The target is ATP synthase subunit delta from a Nitrospirota bacterium, possibly just one domain of it: MHIWYGENELKETSVARRYAKAFTQKYNEPALLDTMSAQLKEFAEVFDRAKILRAVLLHPAVDPEEKQSALKEIARALNASEQTAEVLSHLLKKGRLPLVKLVAGEFEKISNNILGRVRVEVTTAALISDSDRKILADKLTAVSGKEAVIEHKVDPSLVGGIVARIGSVIYDGSIKNQLKALRAGIE

The starting design is a three-helix minibinder of 63 residues: MTEEEMEELEEEALEKLEELEEKYKKGKIDYKEYRKLVRKVLKSFKNKIDLEKYFKFIKKNYN

Modelled complex:
């Protein structure tokens, strides 16, 4: 097997980011960005799960026109927008469809930035209620200046408190660390 | 078509593709015949499957 499989994850992310950047520049309407982001993620999940569909789209025995026709049918069955179908068709034409999961992730990151949103990873020792989740999102929005979109994880090894991560910045309320940035941003 | 029938159809298609690949690797068929047979398997699957029901099934399992 070729050694560049698995060894080039950083290169693949960089390639995916360039595609995502180009696509978000071409399809730059806010409502369209949300729609496309959701649909690309949906396709990536189906592509990951459906081995036989990957075979139809990627097998060298299938002609390029047949692959494009199959992709169009798949996109239609998923109720994908024309713009999402165009992105997928382009990736297929360039031999980059296997990167669709990475492209979807980068597309979402860029779209959130354009839309004034920030993804916040929140880790707690136990599950939190929906009302606590809303309160946390409101506080993190106030601190960051952007609409906070919470991704919640449970880590029972935490000794009480909450750890929130925005990009590379960590806001830690656990015994081991302090939530200095949250207190500073509020105050 | 039931979810079980769709799974069986997919498994059958994948098994056939594996068999064809092994035949090709062992030299029992050349590339031209391999390609022809692979396309036949994939076209047969595509004609039998209800894509909308198939994707609904796949998405159901993500929740």
């Amino acid at each position: 097997m070729h050694i560049w499989y698995g060894e080039n994850e950083l290169k693949e992310t960089s390639v995916a980011r360039r595609y995502a950047k180009a696509f978000t520049q071409k399809y730059n309407e806010p409502a369209l960005l949300d729609t496309m982001s959701a649909q690309l993620k949906e396709f990536a999940e189906v592509f990951d799960r459906a081995k036989i569909l990957r075979a139809v789209l990627l097998h060298p025995a299938v002609d390029p026109e047949e692959k494009q026709s199959a992709l169009k049918e798949i996109a239609r069955a998923l109720n994908a927008s024309e713009q999402t179908a165009e992105v997928l068709s382009h990736l297929l034409k360039k031999g980059r469809l296997p990167l669709v999961k990475l492209v979807a992730g980068e597309f979402e990151k860029i779209s959130n930035n354009i839309l004034g949103r920030v993804r916040v990873e929140v880790t707690t020792a136990a599950l939190i209620s929906d009302s606590d989740r809303k309160i946390l999102a409101d506080k993190l929005t106030a601190v960051s200046g952007k609409e906070a979109v919470i991704e919640h994880k449970v880590d029972p090894s935490l000794v009480g408190g909450i750890v929130a991560r925005i990009g590379s910045v960590i806001y830690d309320g656990s015994i081991k660390n302090q939530l200095k940035a949250l207190r500073a941003g509020i105050e | 078509m039931t979810e079980e029938e769709m799974e069986e159809l997919e498994e059958e298609a994948l098994e056939k593709l594996e068999e064809l690949e092994e035949k090709y690797k062992k030299g029992k068929i050349d590339y031209k015949e391999y390609r022809k047979l692979v396309r036949k398997v994939l076209k047969s699957f595509k004609n039998k499957i209800d894509l909308e029901k198939y994707f609904k099934f796949i998405k159901k399992n993500y929740n």

The site on the target takes in helical residues from Glu42 to Val56, a loop from His59 to Asp63, and more helical residues from Glu66 to Leu78. All structures and binding outcomes here are computed, and none has been measured. Each mutant is compared with the parent sequence, the best design so far.

Binder Leu14 and Phe45 both touch target Ile52, and Leu14 also meets Lys51. Would you keep or cut L14F+F45L? Cut; predicted binding worsens. Phe14 adds target Ala55, but binder Ala13 and Leu42 lose Ile52, so the larger ring may disturb neighboring packing.

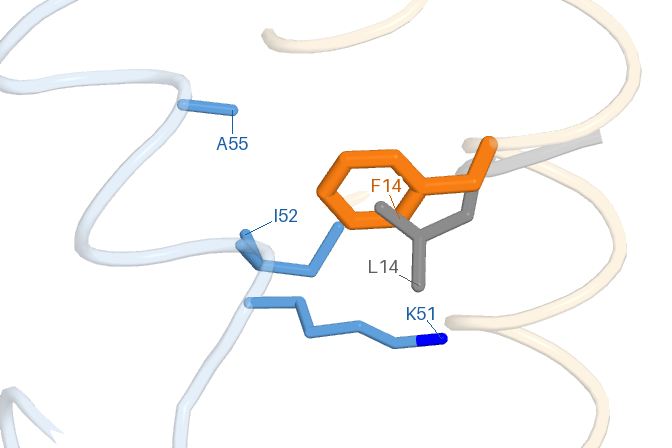
L14F beside target Lys51, Ile52 and Ala55, with the old side chain gray, the new one orange and target residues blue. The close-ups each come from a single predicted structure, whose polar contacts are dashed; some don't hold up in repeat predictions, and the text doesn't count them.

Binder Leu14 and Leu42 flank target Ile52, Tyr31 grazes the loop, and Lys46 pairs with Glu73. Is it true that L14E+Y31K+L42E+K46E strengthens binding? False; predicted binding is far weaker, with no reliable docking. Charges on greasy surfaces and an acid facing target Glu73 are plausible causes.

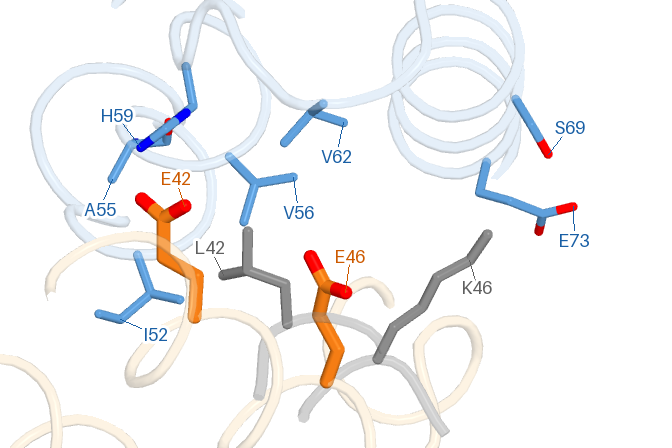
L42E and K46E near target Ile52, Val56 and Glu73.

Binder Tyr34, Arg35 and Arg39 hold the target loop, while Tyr54 covers Ala50 and Leu53. Does Y34Q+R35I+R39K+Y54S increase binding, decrease it or leave it unchanged? Predicted binding decreases sharply, and the placement becomes uncertain. Removing two aromatic rings may cost too much buried surface.

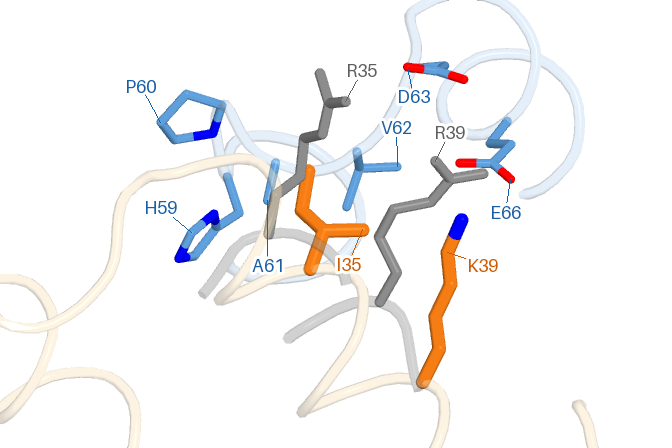
R39K and R35I, overlaid on the parent's pose, near target Ala61, Asp63 and Glu66.

Binder Arg39 forms salt bridges with target Asp63 and Glu66, Leu51 touches Glu73, and Asn61 brushes Arg49. Will R39P+L51I+N61S bind worse? Yes, the prediction is worse. All three new residues only skim the target. Proline forfeits the salt bridges and probably strains the second helix.

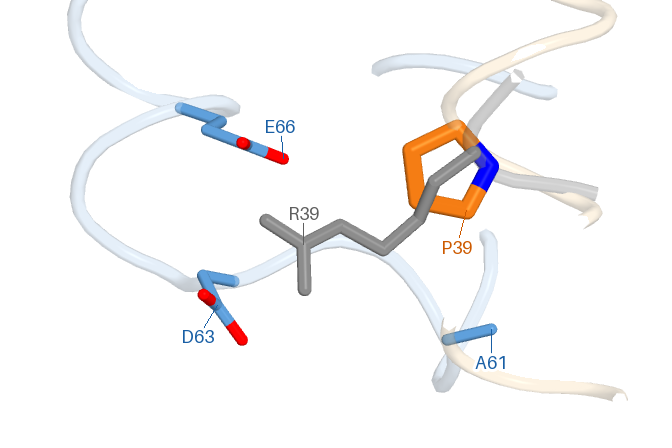
R39P near target Ala61, Asp63 and Glu66.

Binder Arg39 and Lys46 pair with target acids, and Glu52 rests on Ala77. Is R39K+K46H+E52K a keep, a cut or indifferent? Indifferent; modelled binding is flat, so the parent sequence stays. Lys39 retains both salt bridges, His46 hydrogen-bonds to target Glu73, and Lys52 still meets Ala77, suggesting near-equivalent replacements.

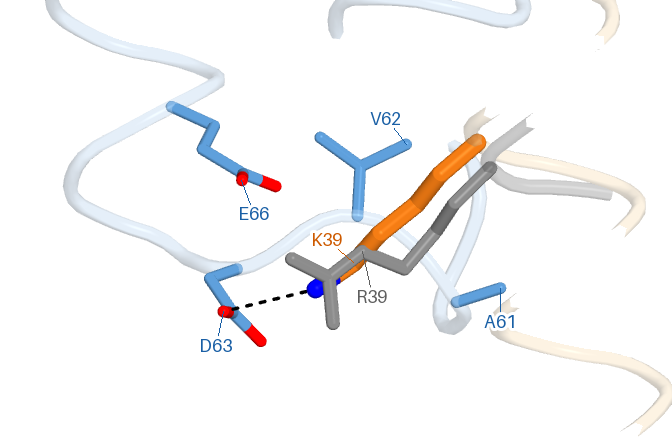
R39K near target Asp63 and Glu66.

Binder Leu14 and Phe45 contact target Ile52, Lys46 contacts Glu73, and Tyr54 contacts Ala50 and Leu53. True or false: does L14W+F45M+K46N+Y54K strengthen binding? False; computed binding weakens. Asn46 and Lys54 hardly reach the target, and binder Glu10, Ala13 and Leu42 lose interactions with Ile52. Bulk at position 14 may again be disruptive.

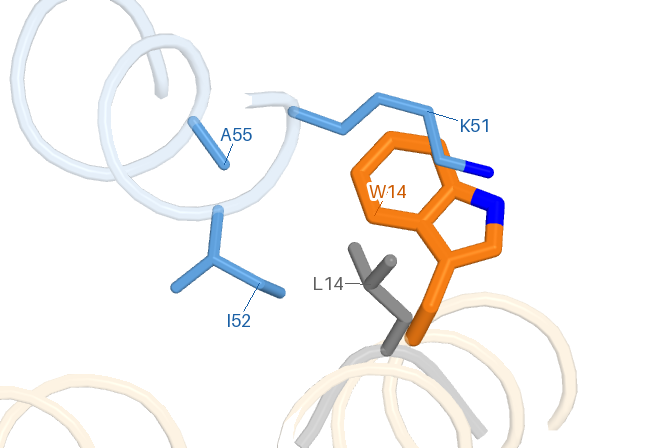
L14W beside target Lys51, Ile52 and Ala55.

Binder Leu42 touches target Ile52 and Val56, Leu51 touches Glu73, and Ile58 lies against Val46, Arg49 and Ala50. How would you classify binding with L42F+L51V+I58K: increased, decreased or unchanged? Increased, by prediction, making this the parent sequence. Phe42 additionally reaches target Ala55, His59 and Val62, Lys58 hydrogen-bonds to Arg49's backbone, and Val51 loses steady contact. Fuller packing and the new bond may both contribute.

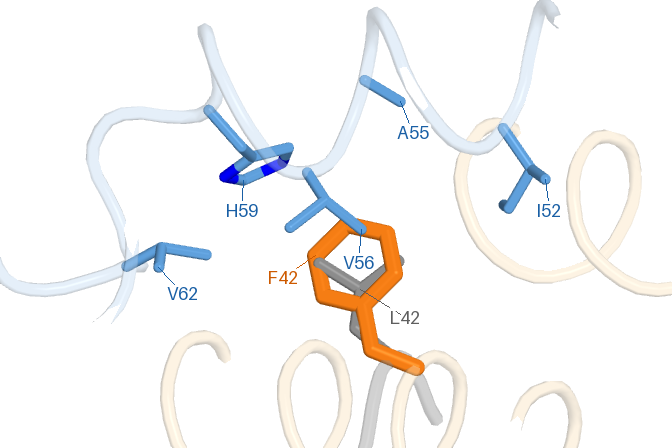
L42F among target Ile52, Ala55, Val56, His59 and Val62.

Binder Glu10 hydrogen-bonds to the target backbone at Lys51 and Ile52, Phe42 fills the patch around Val56, and Lys59 pairs with Glu42. Is E10Q+F42D+K59E going to bind worse? Yes, predicted binding is much worse, without a dependable arrangement. Burying an acid at binder position 42 is a likely penalty.

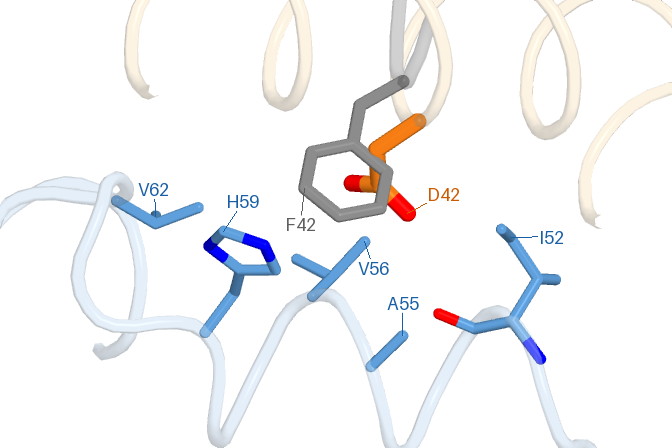
F42D, overlaid on the parent's pose, near target Ile52, Val56 and Val62.

In the parent sequence, Arg39 pairs with target Glu66 and Tyr54 touches Ala50. What is your call on R39K+Y54F: keep, cut or indifferent? Indifferent; predicted binding is about level, and the parent stays. Lys39 reaches target Asp63 too, and Phe54 adds Ile52, which binder Ala13 loses. The tyrosine hydroxyl seems dispensable.

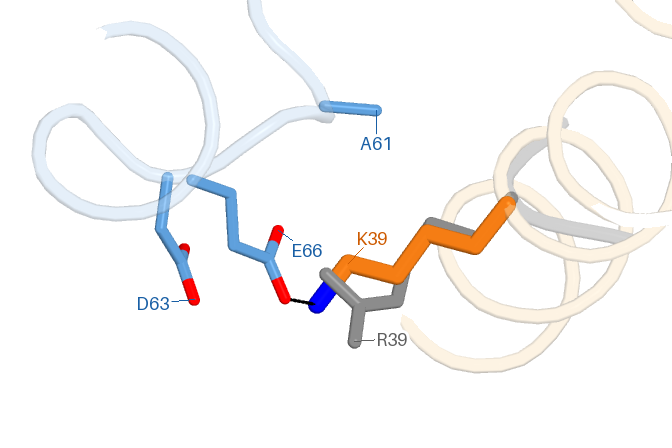
R39K near target Ala61, Asp63 and Glu66.

Binder Arg35 engages target Ala61 and Asp63, Phe45 meets Ile52, Phe55 fills a pocket of Val46, Leu53, Ile74, Ala77 and Leu78, and Lys59 pairs with Glu42. Is it true that R35M+F45L+F55M+K59E strengthens binding? False; modelled binding is essentially unchanged, so nothing carries forward. Met35 lies along the loop, Leu45 keeps target Ile52, and Met55 fills the same pocket. That packing may offset lost salt bridges and Glu59's proximity to target Glu42.

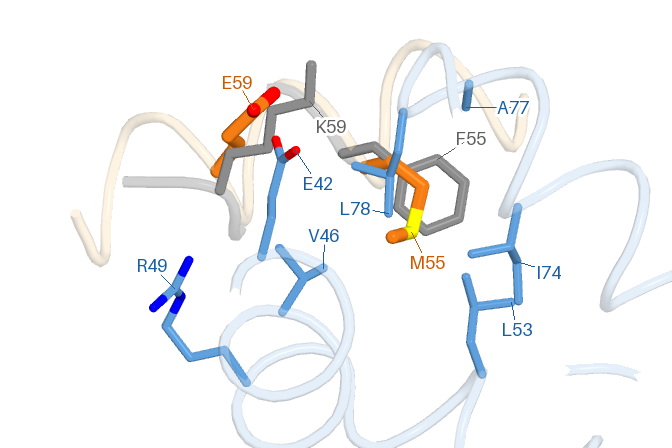
F55M and K59E near target Glu42, Val46, Leu53, Ile74 and Leu78.

Binder Val38 sits against target His59 and Ala61, and Arg39 pairs with Glu66. With V38A+R39K, is binding increased, decreased or unchanged? Decreased, in the prediction. Lys39 keeps the salt bridge, while Ala38 scarcely reaches the loop. Since R39K appears in two neutral mutants, the lost valine packing is the likelier cause.

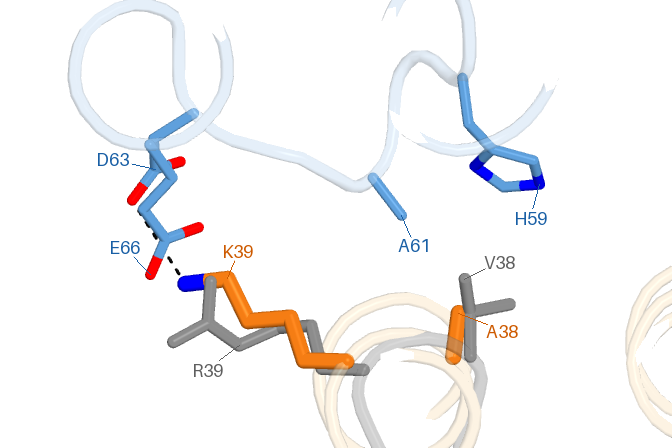
V38A and R39K near target His59, Ala61 and Glu66.

Binder Leu14 touches target Lys51 and Ile52, Tyr34 hydrogen-bonds to His59, and Arg35 engages Ala61 and Asp63. Will L14K+Y34E+R35E bind worse? Yes, predicted binding falls steeply. Lys14 retains only target Ile52, Glu34 disengages, and Glu35 retains only Ala61. Binder Glu10 and Arg39 also lose polar bonds. Acids probably suit the neighborhood of target Asp63 and Glu66 poorly.

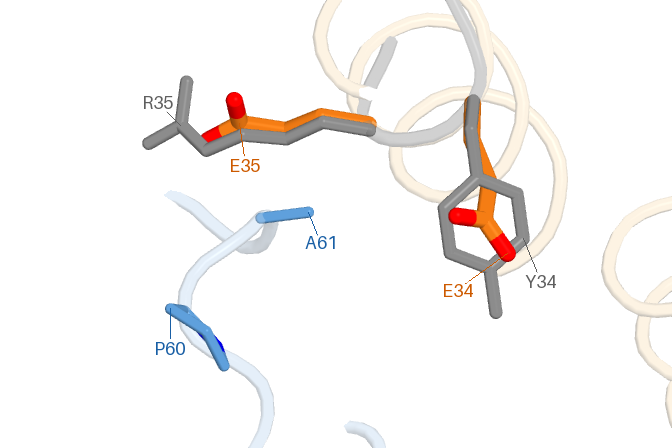
R35E and Y34E near target Pro60 and Ala61, with the old binder overlaid on the new pose.

Binder Phe55 occupies its hydrophobic pocket, and Lys60 makes a backbone hydrogen bond to target Arg49. Would you keep or cut F55D+K60R? Cut; computed binding worsens greatly. Asp55 makes no lasting contact, Arg60 approaches the like-charged target Arg49, and binder Tyr54 and Lys58 lose contacts. An emptied pocket probably loosens the third helix.

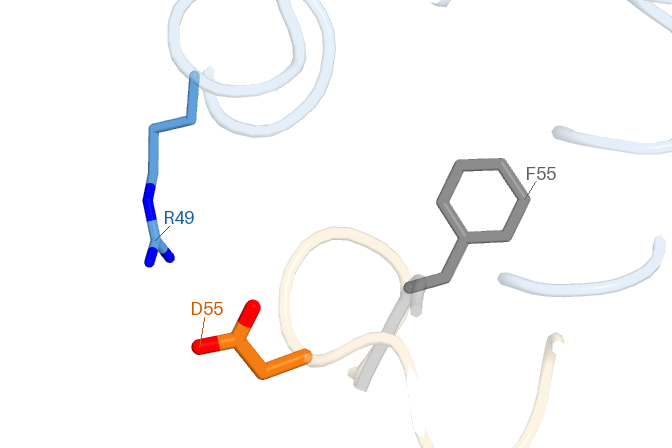
F55D with target Arg49, the old binder overlaid on the new pose.

Binder Arg35 contacts target Ala61 and Asp63, while Lys40 has no regular partner. True or false: does R35K+K40R strengthen binding? True; predicted binding improves, and this becomes the parent sequence. Lys35 keeps the packing and salt bridge but loses a backbone hydrogen bond, Arg40 stays unengaged, and binder Tyr34 gains target Ala61. These contacts do not clearly explain the gain.

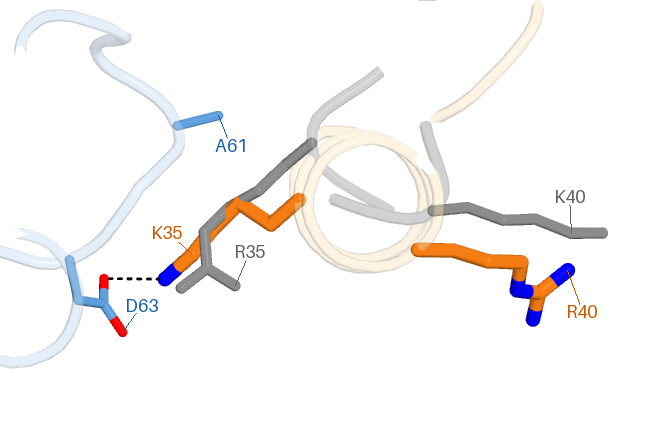
R35K and K40R with target Ala61 and Asp63.

Binder Tyr34 covers target His59 and Ala61, Phe42 sits by Val56, and Tyr54 covers Ala50 and Leu53. Does Y34S+F42Y+Y54W increase binding, decrease it or leave it unchanged? Predicted binding decreases heavily, and no convincing complex forms. A lost ring, a buried hydroxyl or added bulk could each be responsible.

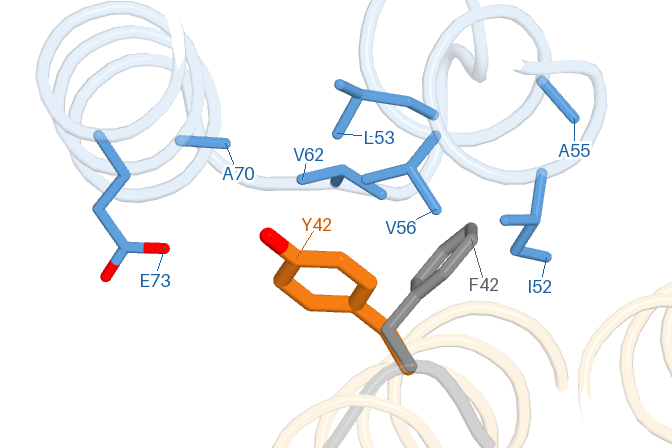
F42Y near target Ile52, Val56, Val62 and Glu73.

Binder Leu14 touches target Lys51 and Ile52, Leu17 grazes Ile52 and Ala55, Tyr34 covers the loop, and Arg39 pairs with Asp63 and Glu66. Is L14I+L17E+Y34N+R39L going to bind worse? Yes, far worse by prediction. Ile14 keeps its contacts and Glu17 hydrogen-bonds to target His59, but Asn34 barely reaches it and Leu39 merely touches Val62. Losing the ring and salt bridges likely outweighs the new bond.

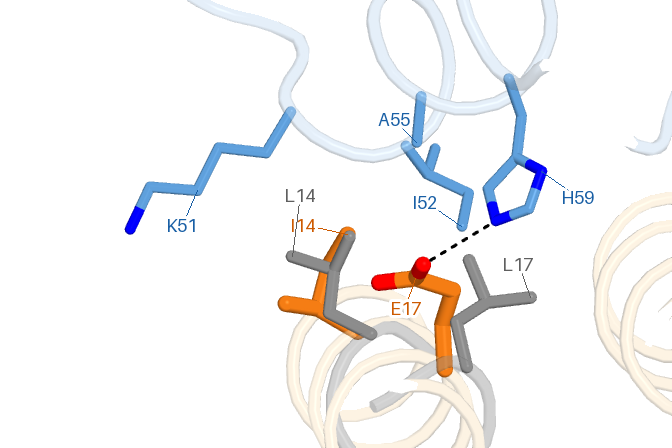
L14I and L17E near target Lys51, Ile52, Ala55 and His59.

Binder Glu10, Leu17 and Phe45 surround target Ile52, with Glu10 bonding to the backbone. Is E10F+L17N+F45S a keep, a cut or indifferent? A cut; predicted binding collapses, leaving no trustworthy placement. Phenylalanine cannot make those hydrogen bonds, and the polar replacements may weaken both the interface and the binder's core.

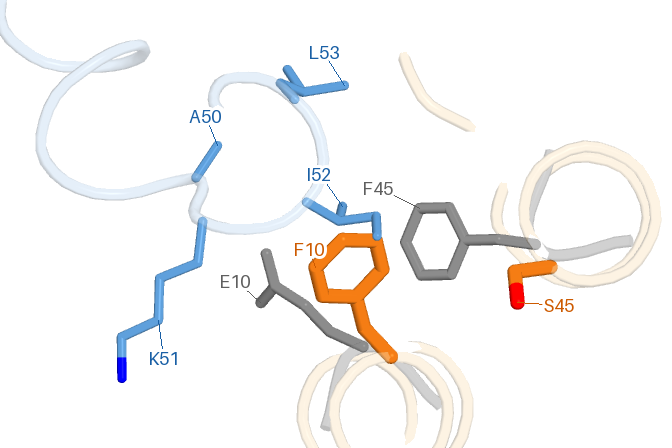
E10F and F45S, overlaid on the parent's pose, near target Lys51 and Ile52.

Binder Tyr31 hydrogen-bonds to the backbone of target Pro60, Ser44 and Glu52 lack steady partners, and Phe55 fills its pocket. Is it true that Y31W+S44D+E52K+F55I strengthens binding? True; modelled binding improves, and the changes carry forward. Trp31 lies against target Pro60 and Ala61, Ile55 keeps the pocket except Ala77, which Lys52 now touches, and Asp44 stays unengaged. Better packing is plausible, though no single change can be credited.

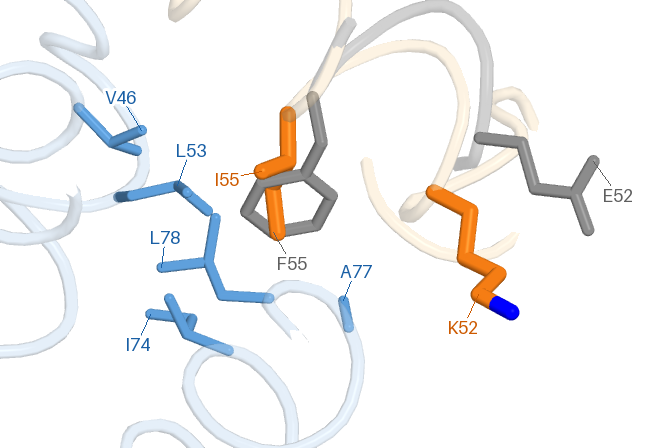
F55I and E52K among target Val46, Leu53, Ile74, Ala77 and Leu78.

This mutant is the best overall, with a confidently modelled interface and predicted binding far better than the starting design's: MTEEEMEELEEEALEKLEELEEKYKKGKIDWKEYKKLVRRVFKDFKNKIDVKKYIKFKKKNYN

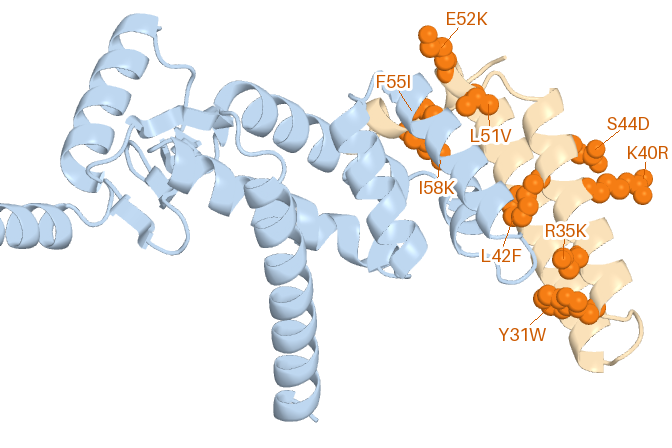
The final complex, with the target pale blue, the binder pale orange, and side chains that differ from the start as orange spheres.

The predictions favor two hydrophobic anchors on the binder: phenylalanine at 42, spanning target Ile52 to Val62, and isoleucine, phenylalanine or methionine at 55, among target Val46, Leu53, Ile74 and Leu78. Around target Ile52, they favor binder Glu10 for backbone hydrogen bonds, Leu14, a nonpolar residue at 45, and tyrosine or phenylalanine at 54. The target loop appears to suit binder Trp31, Tyr34 and Val38, with positive side chains at 35 and 39 facing target Asp63 and Glu66. Binder Lys58 supplies a bond to the target backbone, while the salt bridges from binder 46 and 59 look more negotiable.

Since changes always come in groups, these assignments are inferences. The predictions argue against acids at either anchor, small or polar replacements at binder 34, shrinking 38, large rings at 14, and proline within the second helix.